The surface covered by the nanobody lay mostly on helices of TsaE, a tRNA threonylcarbamoyladenosine biosynthesis protein from Flavobacteriales, and mixed charged side chains with hydrophobic ones. All structures and changes in binding described here were computed, not measured. Residues are numbered sequentially along each chain, without an antibody numbering scheme.

The target sequence was: MYSYKAHTVDDLIKPAKKIVSLINDHSIFTFKGDMGSGKTTLIGVVCKLLETEPASSPTYAIINSYKSTKIGDVFHFDCYRLNNQNEAIESGLDEIIYSGSPCFIEWADKIQNLLPNKFVEVKIEPHNTYRTITITL

The starting nanobody was: QVQLQESGGGLVQAGGSLRLSCAASGTTVSRYLMGWYRQAPGKQREWVAGILSSGSTMYADFVKGRFTISRDNAKNTVFLQMNSLKPEDTAVYYCNRDDLFKDPDYDPWGKGTQVTVSS

Predicted structure:
Amino acid sequence: MYSYKAHTVDDLIKPAKKIVSLINDHSIFTFKGDMGSGKTTLIGVVCKLLETEPASSPTYAIINSYKSTKIGDVFHFDCYRLNNQNEAIESGLDEIIYSGSPCFIEWADKIQNLLPNKFVEVKIEPHNTYRTITITL
Amino acid sequence: QVQLQESGGGLVQAGGSLRLSCAASGTTVSRYLMGWYRQAPGKQREWVAGILSSGSTMYADFVKGRFTISRDNAKNTVFLQMNSLKPEDTAVYYCNRDDLFKDPDYDPWGKGTQVTVSS
């Protein structure tokens, strides 16, 4: 378990680098935290470090596909608006989750039954003047 | 064996400029995330700027618009151009190599170069 304190967006570089270092051993990364806690921002720093480009325009708002010159396909799931797990399966999330490509998943409790046993949980907890980022393998 | 040598620091008046250099041996700067960090007395080391293998750059908000990171691949050297310097920029400046897909705590730090900005 790794823990980081972030007062500003600049402090996200350290936890983002740690997440990138885990990609060789893990493909599924869940991001847990309230709306506005910084989940999407942290994923953005990770994607910047991986030098990603959008792979295609999303057909559904849930799945964002990217290409990284360093590691190939990268996926960002935003499950916030997902109504049920059948909708996730119809969108192809289950196939992508088990593809071996890195998946950065916001609101993963919506698809808990689709997740593998082995995944990395990234938890962002707000405080008055900072956030705590906890990475649990 | 990776070695990083920072240079170019010194004493400068507020509003002035300095250019820092990081000469590398035992590694190729263009293959890694190269970064500049700084540490003022009694404070934690903080990230300043980074340059990715593609040449894409990243900056901390507190230096945005004032500092420019660059590299010369033929000289195996990374630079930090610091303009509009403020007394708050006073610190020892370090460069660091990061192999993104390995533990970030593994790579060595250089000795740094002192930057002192007088008011």

Each trial made one or two swaps in the binder and was compared with the baseline, the best design up to that point.

Trial 1 combined S56G in CDR2 with L100N in CDR3. S56 had no lasting target contact, whereas L100 lay against target L49 and shared a backbone hydrogen bond with target S21. The pair was predicted to come out far behind the baseline. No reliable binding pose emerged. Loss of the hydrophobic leucine was a plausible cause, although the swaps were not separated.

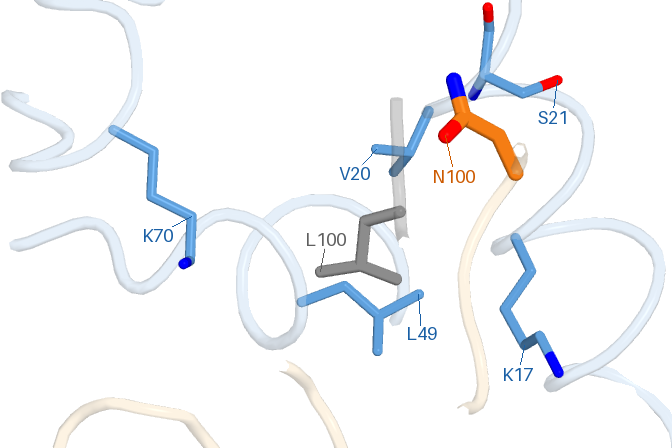
L100N overlaid on the baseline pose, with the old side chain gray, the new one orange and target residues, including S21 and L49, blue. Throughout, dashed lines are the polar contacts of just the one model drawn; the text goes by what most predictions agree on, which may be fewer bonds.

Trial 2 applied L100F alone to the same leucine beside target S21 and L49. The computed verdict was greatly reduced binding. The binder could not be placed with confidence, suggesting that hydrophobicity was insufficient here and that shape also mattered.

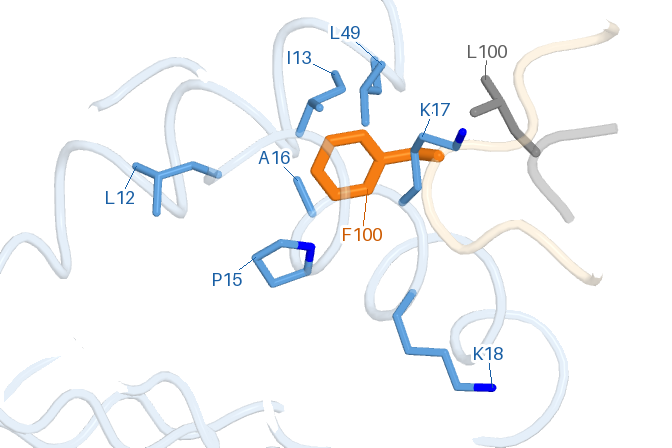
L100F overlaid on the baseline pose, with target I13, K17 and L49.

Trial 3 introduced S53R in CDR2, where the serine hydrogen-bonded to target E51 and K70. The swap was expected to weaken binding severely. It yielded no dependable complex, perhaps because arginine was too long for the site and brought positive charge near target K70.

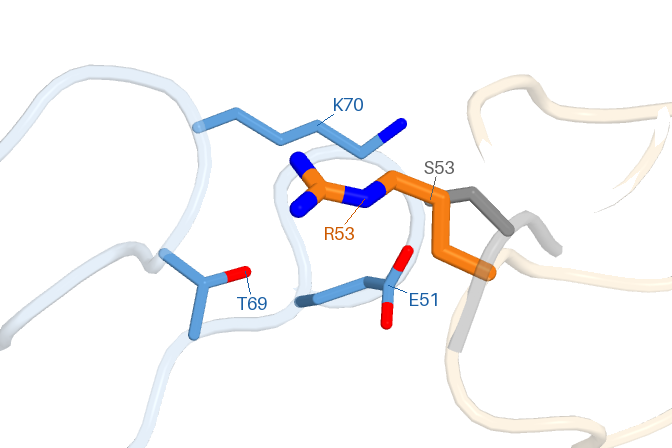
S53R with target E51, T69 and K70.

Trial 4 made F101T in CDR3, replacing a ring that rested on target V20, L50, K70 and I71. So edited, the binder was predicted to bind more strongly, and it became the baseline. T101 only grazed target S21 and N24. Binder L100 traded its contacts with target S21 and L49 for V20, binder S54 lost its backbone hydrogen bond to target E51, and binder D107 gained a salt bridge to target K17. The benefit may have come from this rearrangement, since threonine itself touched so little.

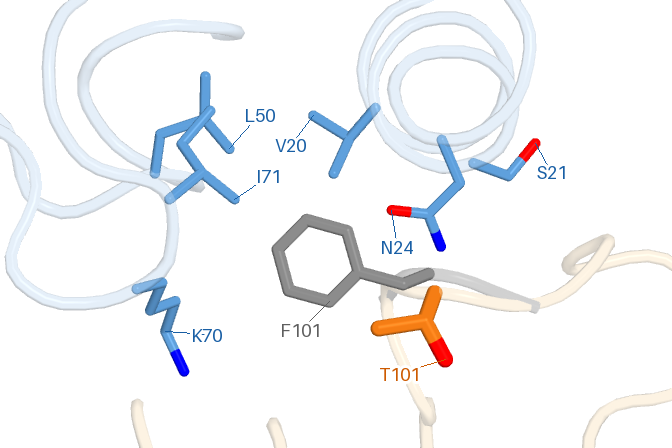
F101T with target V20, S21, N24, L50, K70 and I71.

Trial 5 applied D98S to a CDR3 aspartate that lay against target K17 and formed a salt bridge with it. The prediction was that the binder would bind far less avidly. No convincing pose remained, possibly because this baseline depended on the charge pair.

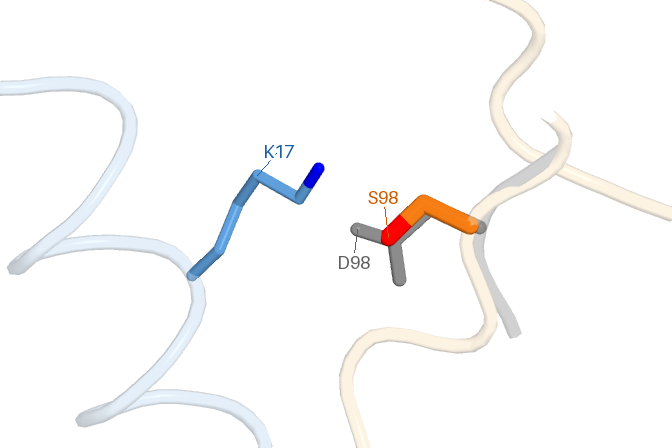
D98S overlaid on the baseline pose, with target K17.

Trial 6 used S53P to replace the serine bonded to target E51 and K70. The modelled binder gripped the target about the same, and the swap was not kept. Proline merely brushed both residues, implying that the hydrogen bonds were dispensable provided the side chain stayed compact.

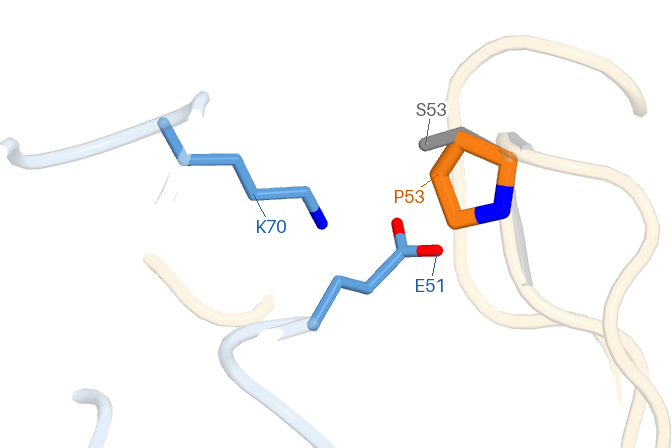
S53P with target E51 and K70.

Trial 7 made L100S, at a leucine that now rested on target V20. The variant was predicted to fall far behind the baseline. Its placement was uncertain. Together with the asparagine and phenylalanine variants, this pointed to a need for an aliphatic side chain of about leucine's size.

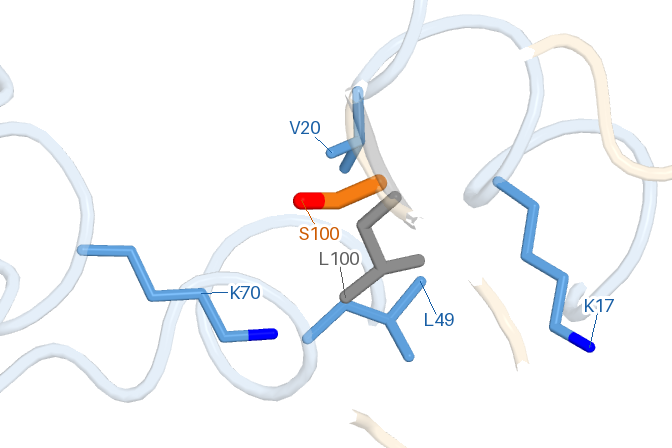
L100S with target K17, V20, L49 and K70.

Trial 8 paired L52F in CDR2 with D98S. L52 had packed against target L49 and E51, while D98 held its salt bridge to target K17. The computed verdict was improved binding, and both swaps were carried forward. F52 kept the leucine's partners and S98 hydrogen-bonded to target K17, although binder M58 and L100 lost their packing on target L49 and V20, respectively. Because D98S alone had fared badly on the same baseline, the broader ring apparently compensated for the serine or allowed it to work. L52F was not tried alone, so whether the serine added anything remained unknown.

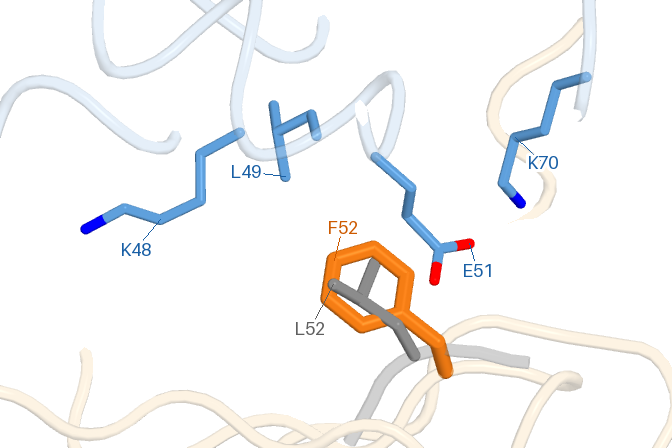
L52F with target K48, L49, E51 and K70.

Trial 9 applied F52R to the ring lying on target L49 and E51. This was expected to weaken binding sharply. No reliable pose was found. Although arginine could in principle pair with glutamate, the site seemed to favor nonpolar packing.

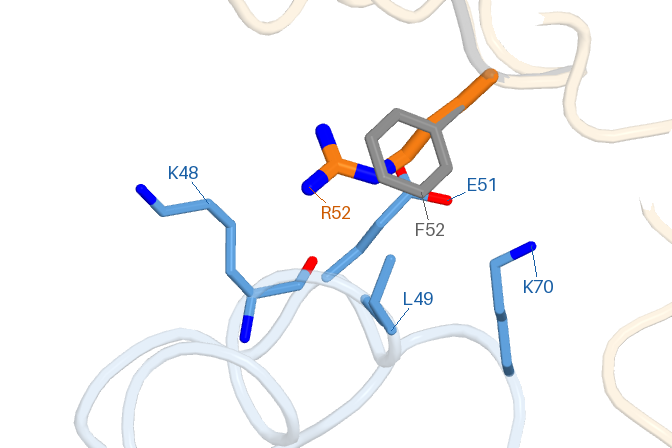
F52R overlaid on the baseline pose, with target K48, L49, E51 and K70.

Trial 10 made S98G, at the serine hydrogen-bonded to target K17. With this swap, the binder was predicted to bind much less strongly. Glycine scarcely reached the lysine. Binder M58 and L100 gained packing on target L49 and K17, respectively, while binder W47 lost its packing on target D10. The new contacts apparently could not replace a polar partner for the lysine.

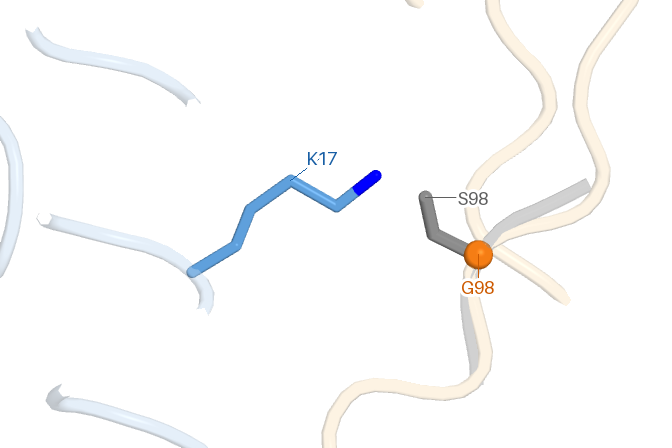
S98G with target K17.

Trial 11 introduced S54V in CDR2, where the serine hydrogen-bonded to target E51. The resulting binder was expected to bind far less avidly. It had no well-defined pose, plausibly because valine put a branched, nonpolar group where a hydroxyl had met the carboxylate.

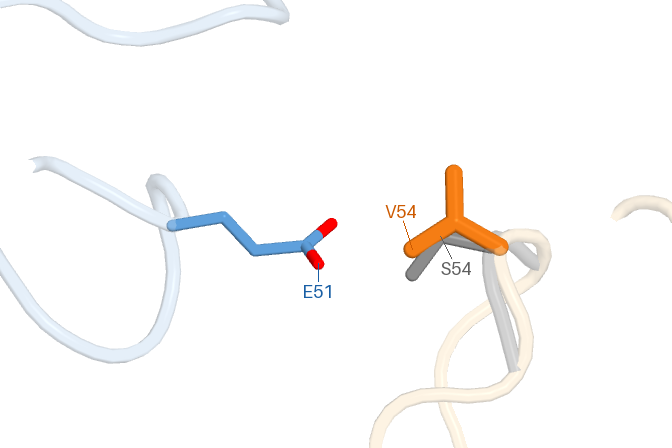
S54V overlaid on the baseline pose, with target E51.

Trial 12 combined L33Y in CDR1 with S56N. L33 had lightly touched target K17 and L49, and S56 had just reached target E51. The modelled binder gripped the target much worse. No trustworthy complex was obtained. Crowding by tyrosine was one possibility, but the asparagine could also have been responsible.

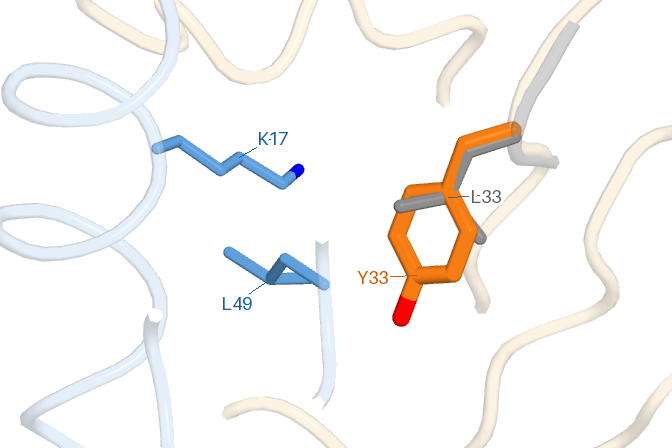
L33Y overlaid on the baseline pose, with target K17 and L49.

Trial 13 made T101F, putting the original residue in place of a threonine that grazed target S21 and N24. It was predicted to come out ahead of the baseline and was kept. The ring again settled on target V20, L50, K70 and I71, and binder L100 gained packing on target K70, while binder W47 lost its packing on target D10. Since the opposite swap had helped in trial 4, the value of covering this largely hydrophobic patch seemed to depend on the intervening changes at binder positions 52 and 98.

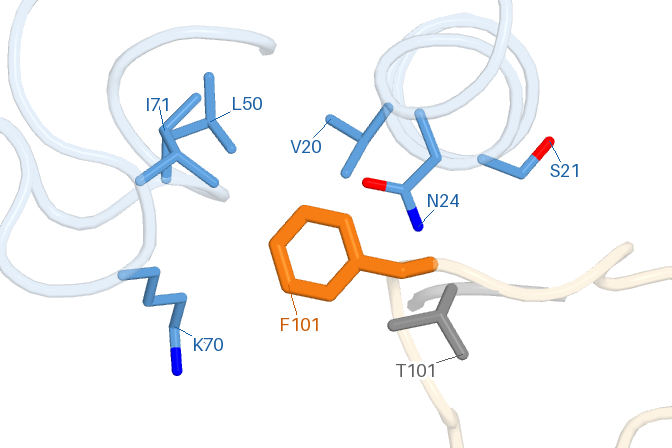
T101F with target V20, S21, N24, L50, K70 and I71.

Trial 14 applied D107E to a CDR3 aspartate that formed a salt bridge with target K17. The computed verdict was sharply reduced binding. The binder could not be confidently positioned. As the charge was unchanged, the extra methylene may have disturbed the geometry of the bridge or the loop.

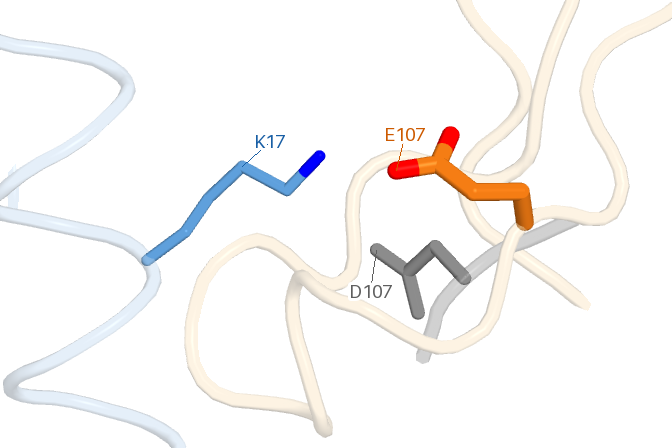
D107E overlaid on the baseline pose, with target K17.

Trial 15 joined S54A with P104R in CDR3. S54 had hydrogen-bonded to target E51, and P104 had lain against target K17 and K18. The pair was expected to weaken binding greatly. No credible pose resulted. Either the missing hydroxyl or the exchange of a rigid proline for a positive residue beside two lysines could have explained this.

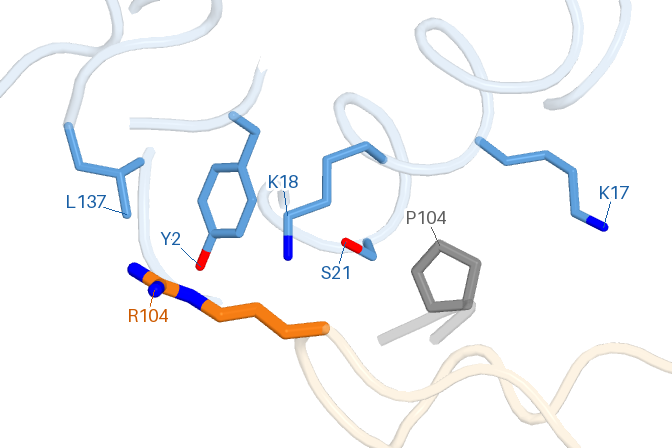
P104R overlaid on the baseline pose, with target K17, K18 and S21.

Trial 16 made Y106D, at a CDR3 position with no persistent target contact. The edited binder was predicted to bind more strongly and became the baseline. The aspartate made no steady contact either, so the contacts did not explain the gain.

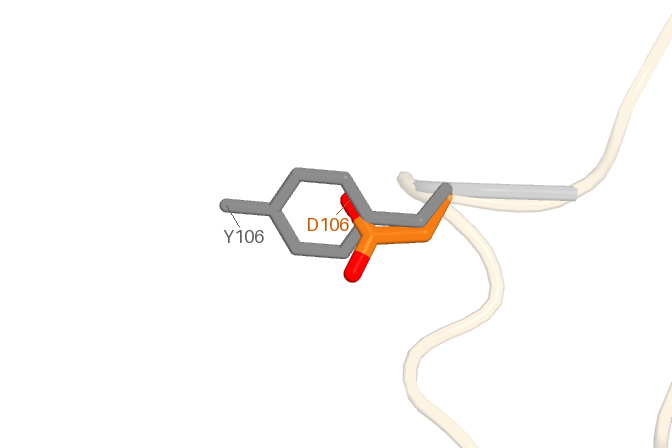
Y106D, with no target residue close enough to be drawn.

Trial 17 combined F101Y with K102A. F101 had covered target V20, L50, K70 and I71, while K102 brushed target S21. With both swaps, the binder was expected to bind less avidly, and neither was kept. Y101 retained only target V20 and I71, and A102 still brushed target S21. Binder S53 gained a hydrogen bond to target K70, but binder M58 and L100 lost their packing on target I13 and K70, respectively. The added hydroxyl may have unseated the ring, although its effect was not isolated.

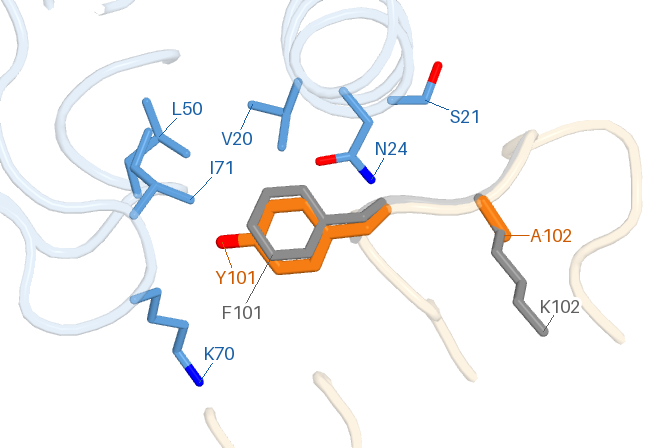
F101Y and K102A with target V20, S21, L50, K70 and I71.

The best design overall was that of trial 16, which carried L52F, D98S and Y106D and was predicted to bind far better than the start, with a confidently modelled interface. Its sequence was: QVQLQESGGGLVQAGGSLRLSCAASGTTVSRYLMGWYRQAPGKQREWVAGIFSSGSTMYADFVKGRFTISRDNAKNTVFLQMNSLKPEDTAVYYCNRSDLFKDPDDDPWGKGTQVTVSS

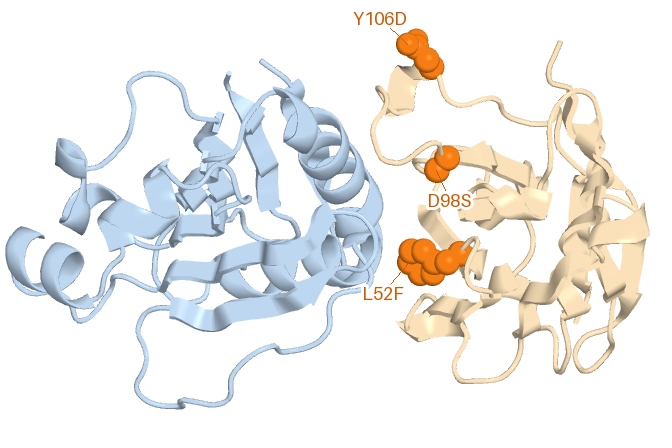
The whole final complex, with the target pale blue, the binder pale orange and side chains that differ from the start as orange spheres.

Taken together, the predictions favored a binder that combined closely fitted hydrophobic residues with small polar partners for the target's charges. Binder F52 packed on target L49 and E51, binder L100 on target L49 and K70, and binder F101 on target V20, L50, K70 and I71, although that last ring was preferred only once F52 and S98 were present. Target K17 formed hydrogen bonds with binder Y37, N96 and S98, and target E51 with binder S54. Binder W47 and M58 on target I13, and binder D103 paired with target K18, extended the interface but were never varied.

The predictions also favored a compact residue at binder position 53, aspartate over glutamate at 107 and, for no evident structural reason, aspartate at 106. They argued against arginine at 52 or 53, valine at 54, glycine at 98, serine at 98 without F52, and polar or aromatic replacements for L100. Tyrosine at 33 or 101 and arginine at 104 were disfavored less certainly, having appeared only in paired swaps.